# Substitutions in a nanobody modeled against Q54MT0

The target was the protein with UniProt accession Q54MT0.

Target sequence: MRPISLRLHERPITQVLFNREGDLLFVAAKDKLVSLWYTTNGERIGSYQCGGVVYSIDVSQDSKYLITASADAKARVWDVSSGRQLDSTDFEVSARSIEFSQGDKQILVVTDQVMGCQAKIHVFDFDKDEVRKLNKSYTLPSPQCKITQATWGPLNKTIFASCEDGAVRIYCTEKRELIKTILDHNKLVTRIEWTKHRIMFMTCSKDGTAKLYDTKTLKLLRTFDTGRPINAAGISPLKPHVILGGGQSAESVTTTKVDASQFKVRFFHIVYGEELGGLIGHIGPVHSICFTPDGKTFATGGEEGLVQVNHLDESYFEFDDDLVYNPPVQH

Starting nanobody, numbered sequentially along the chain: QVQLVESGGGLVQPGGSLRLSCAASGFTFSKYAMTWVRQAPGKGPEWIATIFSGGSTFYDDSTKGRFTISRDNAKNTLYLQMTSLKPEDTALYYCAKESWIYDESGQYEFDYRGPGTQVTVSS

Modelled complex:
């Protein structure tokens, strides 16, 4: 694979994200900037400057609206093509996670837990045809711990929250109440990622594991143990593969030389759990991984501010299409 | 060092046409997106259009259909063909290396720009 390297950001990448068509890549970072790039050649289309660290982003299905959550206690709506800010709303504390509902009718925002303020999960109506794009909000019962991410479950019937105590908490959107707590990790859950059609989901944790669940039954299907903190996962929509990334922060690394292998992204077969390979390229912890919807490209973002865009070639798809080397065991 | 020099501005009647040029030096022109920007007196910068190294283009809605951005990589030159000009198109027009940044104050920013060429549309 021959990655395209994007080196605009000089501070940690917080999120990389492709649009639905996969032709646009959004990059959020701790330098208060979101950058927009062409996927095919890595050319910058524009940048969106916030007033604080950008923790989380999402893009509408039509690729017309970008939403951002930032440390300056704002959620913002942006016109993708012109960069203009269309709306914003203020919170009392940092906004940590933001996501459009399926169908783009609602926006989910998580705000931080600090002294005197509980973590909150906010749900807004999104009205693209109105001057005020964000309106009519409500909150869900606080889990009374910090939330790293919230994401919509299938058909927007649930909201999943990944939490610093190692739990995944599931809320019913109709009843607006907590309906399930999964406590399978012993350190914070960094990320929840969905398979295509949301039939399964994966949790990533600082405990060094990623866990795959059946969405309907919530049954644990497989645990991937990398031995190192996992910050991010990318699930291929085309092959039965997951890419895991992470590593210890620079503050936690005590004595070793720069060993690029500890920050490699690692490929695993989802069904068999076997490691298929890895890519070295980051010199710091990987914080975000995203596939294009066609599964032909993925991007990674690291603590050093590097973004790599990997276009998967024919040898990747030819090797994986040959199940002779990995025959299923039918028992 | 990056240098950008615009030319082709002037006085034109409403409905008229102009072609602006931007001569670029000090960097590998063919590798970078290039942008036209305008600024009327008393107003902030207004993004017009960006053309990318591969030739694809993005336009602001206010000038879409009337203005055409193009480039000649062999000559290190960026062009803006303007047609159906209106009095509200009166501004200083300048080129910039790379595309827009939209800042928190509600203004466009561009890191490397030329001094500009004046376009005046009046009877």

All structures and outcomes were computed rather than measured, so every effect on binding is a prediction.

## T50I, F58M and I101T

In the starting binder, CDR2 residue F58 lay against target I45, T50 had no stable contact, and CDR3 residue I101 rested on target S47. The design scored far below the start, which remained the incumbent. No reliable binding mode emerged, so contacts could not explain the drop.

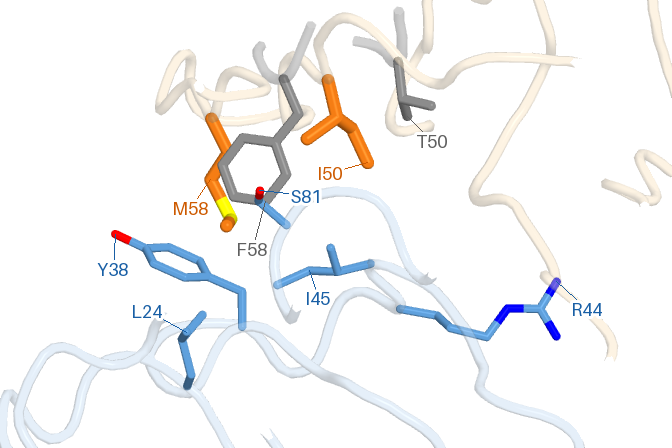
F58M and T50I near target Y38, I45 and S81, with old side chains in gray, new ones in orange and target residues in blue. These views use one predicted model apiece and draw its polar contacts as dashes; the description keeps to bonds found in a majority of the models.

## F58M, I101E and E109T

Binder F58 and I101 contacted target I45 and S47, respectively, while E109 in CDR3 grazed target Q49. By the model, this design was much less likely to bind, and it was discarded. Its placement was uncertain. A charge at position 101 may have been costly to desolvate, but that substitution was not tested alone.

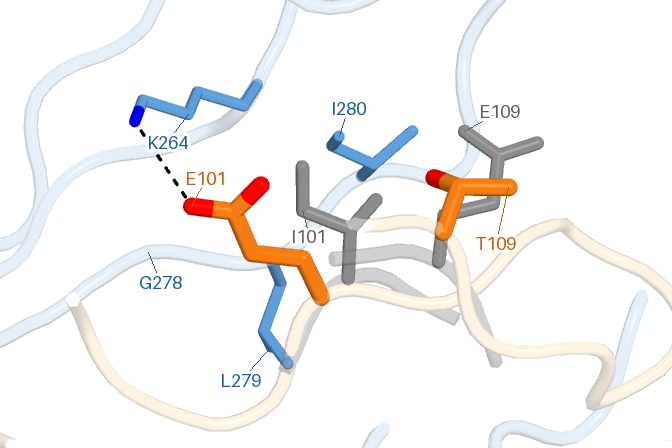
I101E and E109T, with the old binder overlaid on the new pose and target K264, L279 and I280 drawn.

## Y32I, A33N and F52K

In CDR1, Y32 brushed target E43 and the A33 backbone hydrogen-bonded to it. In CDR2, F52 packed against target Y38, E43 and I45. Predicted binding was far weaker, and the incumbent stood. The model found no convincing complex. Putting a charged lysine against a partly hydrophobic patch was one plausible cause.

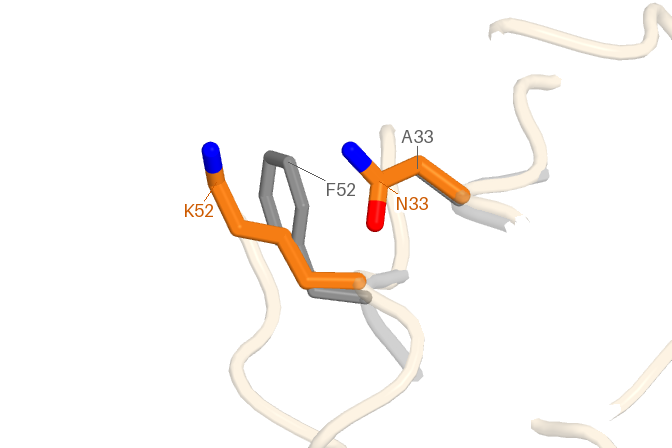
F52K and A33N, with the old binder overlaid on the new pose and no target residue close enough to draw.

## S99L, W100Q and E104F

In CDR3, S99 hydrogen-bonded to target R44 and I45. W100 made backbone hydrogen bonds to target R44 and S47 and covered target G46, S47, Y48, S82 and G83. Binder E104 touched target G51, near the like-charged target D72.

The design scored far below the incumbent and was dropped. It could not be placed with confidence, perhaps because it had lost both the broad indole ring and the serine hydroxyl.

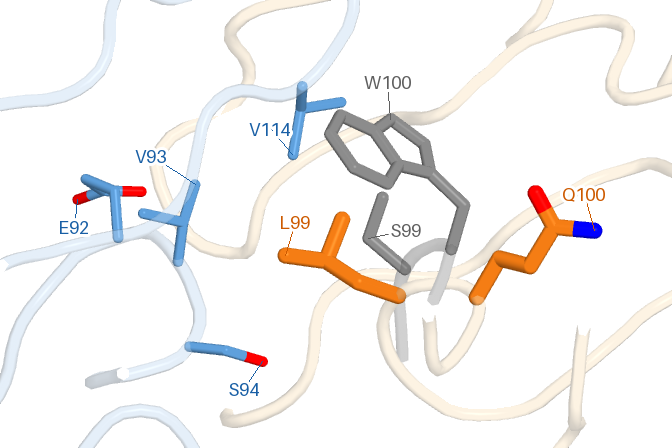
W100Q and S99L, with the old binder overlaid on the new pose and target E92, V93, S94 and V114 drawn.

## S56Y, F58M and I101T

Binder S56 in CDR2 hydrogen-bonded to target Y38, while F58 and I101 lay on target I45 and S47. This design was predicted to bind more tightly and became the incumbent.

Binder Y56 only skimmed target Y38, T101 stayed on target S47, and M58 reached target S81 as well as I45. Flexible methionine may have fitted this surface better than a rigid ring, although its effect was not isolated. The first design had also carried F58M and I101T, which cast suspicion on T50I.

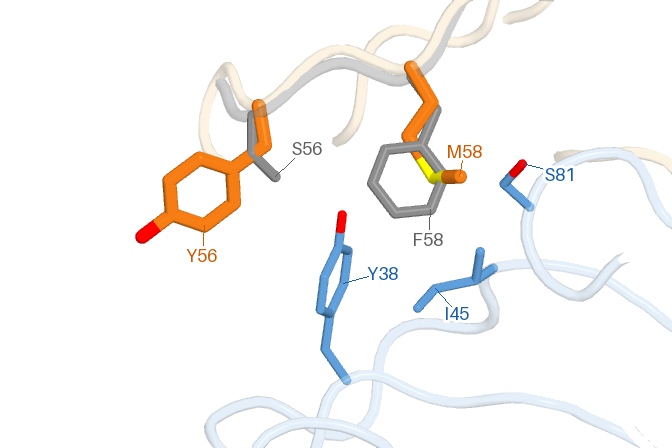
F58M and S56Y beside target Y38, I45 and S81.

## S53R, E98W, D103T, E104S and Y108D

Binder S53 in CDR2 hydrogen-bonded to target E43, and Y108 in CDR3 to the backbone of target S82. Elsewhere in CDR3, E98 and D103 lightly touched target R44 and Q49, respectively, and E104 met target G51.

The model rated binding much less likely, and none of these substitutions was kept. No dependable pose was available to explain the result. Bulky residues at 53 and 98 may have crowded the interface, and aspartate probably lacked the reach of Y108.

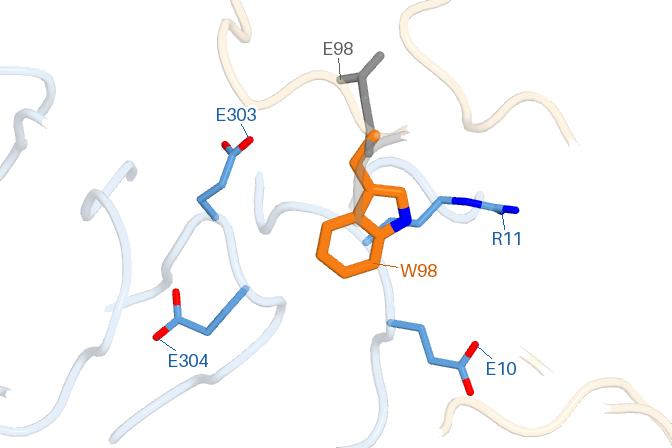
E98W, with the old binder overlaid on the new pose and target E10, R11, E303 and E304 drawn.

## F52L, G54N, W100N and E104W

Binder F52 and W100 supplied aromatic packing around target I45 and S47, respectively. G54 in CDR2 grazed target E43, and E104 sat against target G51. The design fell far below the incumbent in score and was set aside. Its binding mode was unresolved. The loss of both aromatic side chains was a likely cause, though the other substitutions could have contributed.

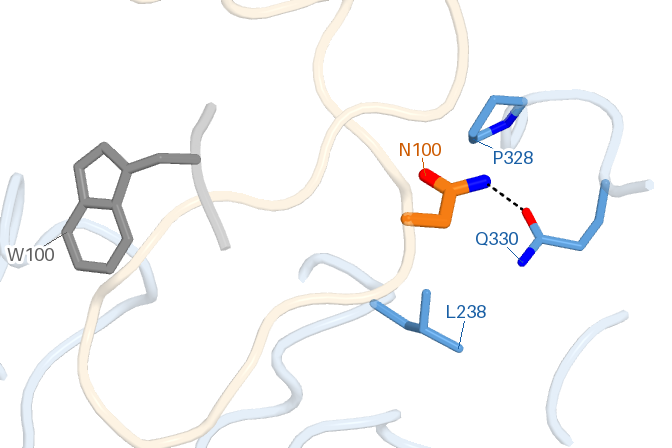
W100N, with the old binder overlaid on the new pose and target L238, P328 and Q330 drawn.

## Y56S, T101I, D103N, E104P and E109T

Two substitutions restored starting residues, replacing Y56, which skimmed target Y38, and T101, which rested on target S47. Binder D103 brushed target Q49, E104 lay on target G51 near D72, and E109 had no stable contact. The design scored slightly above the incumbent and replaced it.

Binder P104 now packed against target Q49 and C50, while contacts at the other four positions were essentially unchanged. Removing a negative charge near target D72 may have eased repulsion, and proline may have stiffened the loop, but the gain could only be assigned to the whole set.

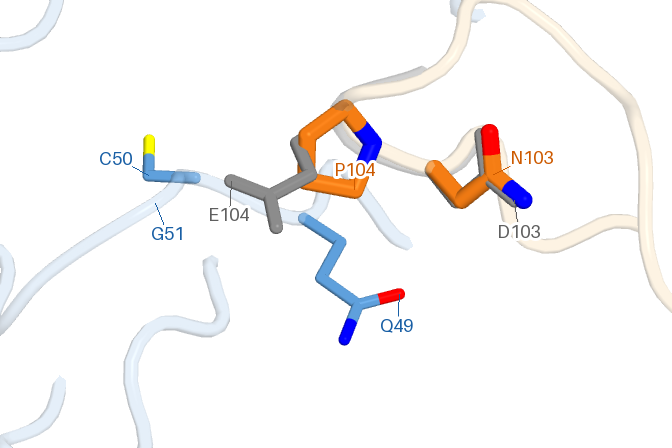
E104P and D103N beside target Q49, C50 and G51.

## F52H and Y102T

Binder F52 covered target Y38, E43 and I45. In CDR3, Y102 paired its backbone with target S47 and Q49 and leaned on target G83 and R84. The design was predicted to bind far more weakly and was not retained.

Binder H52 gained a hydrogen bond to the target R44 backbone but lost its packing on target E43, and the bond from binder A33 to E43 also disappeared. T102 kept the backbone pairing and added hydrogen bonds to target S47 and G83, but no longer packed against target R84. Binder P104 gained contacts with target R76 and Q85. The new interactions apparently did not make up for the lost aromatic packing.

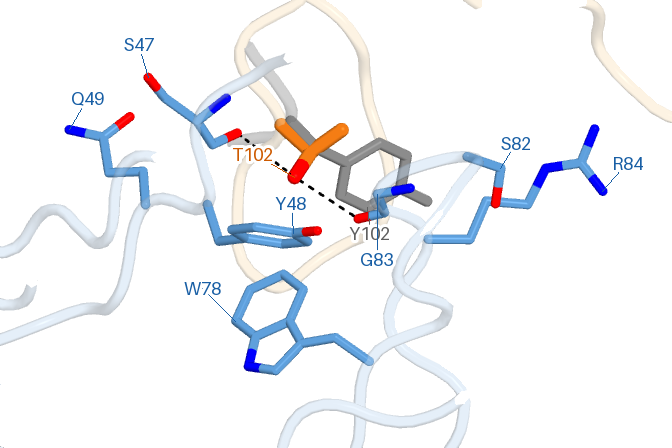
Y102T among target S47, Q49, G83 and R84.

## T50I and I101T

Binder T50 had no persistent partner on the target, and I101 contacted target S47. By the model, the design was less likely to bind than the incumbent, which stayed in place.

T101 preserved its contact, and I50 just reached target I45. The binder's framework contacts shifted: E46 replaced D60 in the salt bridge to target R84, and W47 traded packing on target S82 for a hydrogen bond. Binder M58 also lost target S81. The larger, nonpolar isoleucine may have altered how this face of the nanobody was seated.

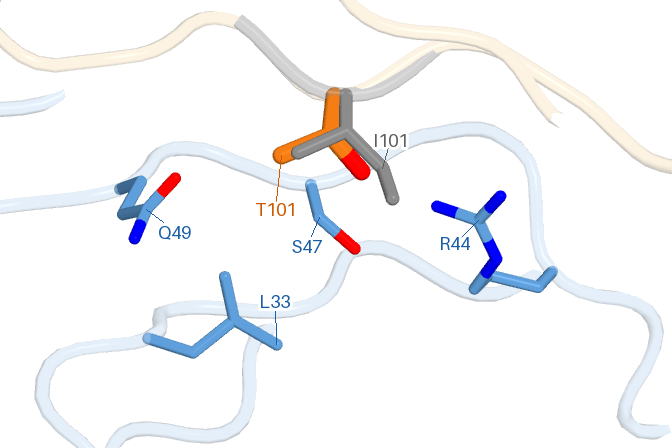
I101T near target L33, R44, S47 and Q49.

## S99T and I101T

Binder S99 hydrogen-bonded through its backbone to target R44 and through its hydroxyl to the target I45 backbone. I101 again lay on target S47. Predicted binding was slightly tighter, and this design became the incumbent.

T99 kept both hydrogen bonds and added packing against target R44 and I45, while T101 maintained the contact with target S47. The extra methyl group at 99 probably filled a little space without sacrificing the hydroxyl, although S99T was not tested alone.

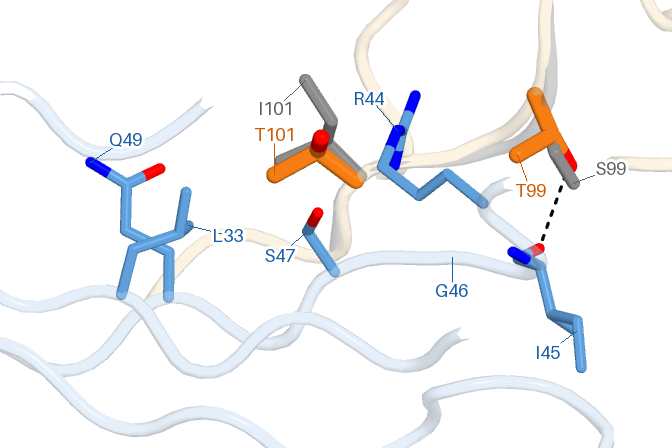
S99T and I101T along target R44, I45, G46 and S47.

## T50I

Binder T50, still without a stable target contact, was changed on its own. The design scored below the incumbent, so threonine stayed.

I50 made only marginal contact with target I45. Some contacts formed elsewhere, but binder A33 lost its hydrogen bond to target E43, and D60 again lost its salt bridge to target R84. All three designs containing T50I had scored lower, consistent with position 50 influencing the interface indirectly through its neighbors.

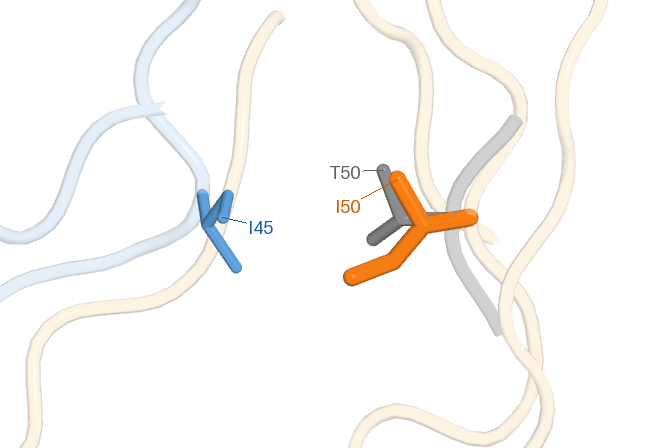
T50I beside target I45.

## T99V

Binder T99 both packed against and hydrogen-bonded to target R44 and I45. Valine has nearly the same shape, with a methyl in place of the hydroxyl. The model suggested that binding was probably weaker, and the incumbent was kept.

V99 packed against target R44, I45 and G46 but made neither hydrogen bond. The backbone bonds from binder A33 to target E43 and from binder W100 to target R44 also vanished. The hydroxyl therefore seemed to help hold the loop in register.

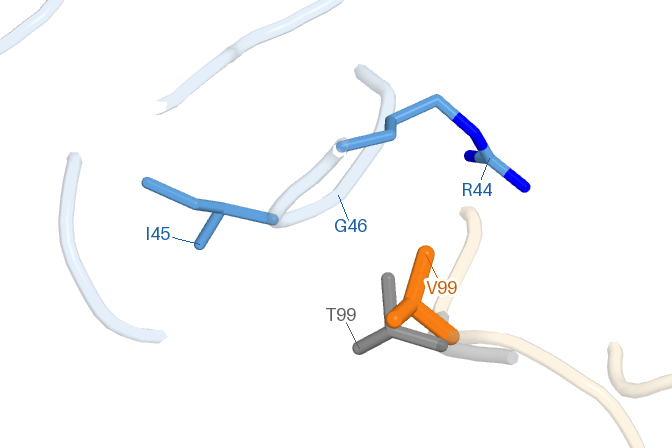
T99V beside target R44, I45 and G46.

## T101I and D111Q

In CDR3, T101 rested on target S47 and D111 had no lasting contact. The design scored about level with the incumbent, which was retained. I101 made the same contact as threonine, and Q111 found no steady partner. Unless their effects canceled, both substitutions were close to neutral.

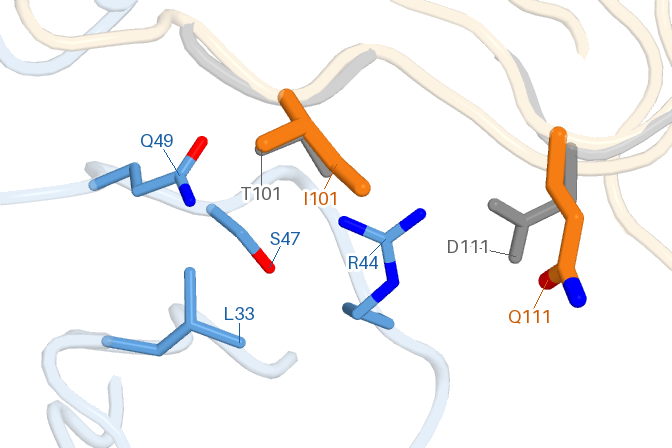
T101I and D111Q, with target L33, R44, S47 and Q49 drawn.

## Combined substitutions: F58M, S99T, I101T, D103N, E104P and E109T

The best design overall was the one produced by S99T and I101T, and it differed from the start by these six substitutions. It scored far above the starting nanobody, and its interface was modeled with confidence.

Final sequence: QVQLVESGGGLVQPGGSLRLSCAASGFTFSKYAMTWVRQAPGKGPEWIATIFSGGSTMYDDSTKGRFTISRDNAKNTLYLQMTSLKPEDTALYYCAKETWTYNPSGQYTFDYRGPGTQVTVSS

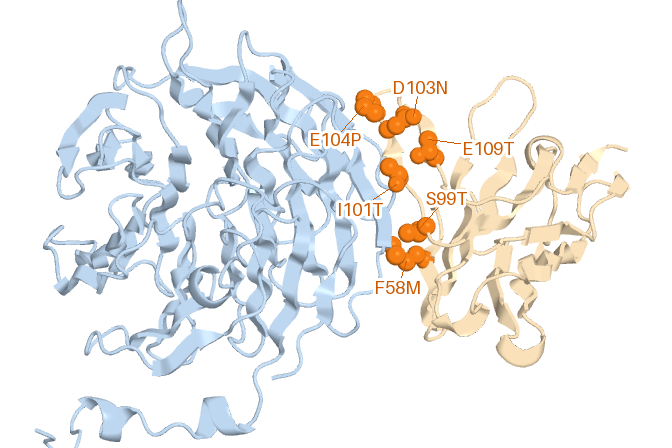
The whole final complex, with the target in pale blue, the binder in pale orange and side chains that differ from the start as orange spheres.

The predictions favored a CDR3 that paired its backbone, at W100 and Y102, with target S47 and Q49. Large aromatics at binder positions 52, 100 and 102 carried much of the packing. Every design that replaced one scored far lower, though always with other substitutions present. Around this core, binder A33 and S53 hydrogen-bonded to target E43, while binder W47, D60 and Y108 engaged target S82 and R84.

Binder position 99 appeared to need a small hydroxyl-bearing side chain, with threonine adding packing, whereas position 101 accepted threonine or isoleucine. Methionine at 58 and an uncharged proline at 104 accompanied gains without being isolated. The predictions argued against isoleucine at 50, probably against valine at 99, and against trading the aromatic core for smaller or more polar residues, even where new hydrogen bonds formed.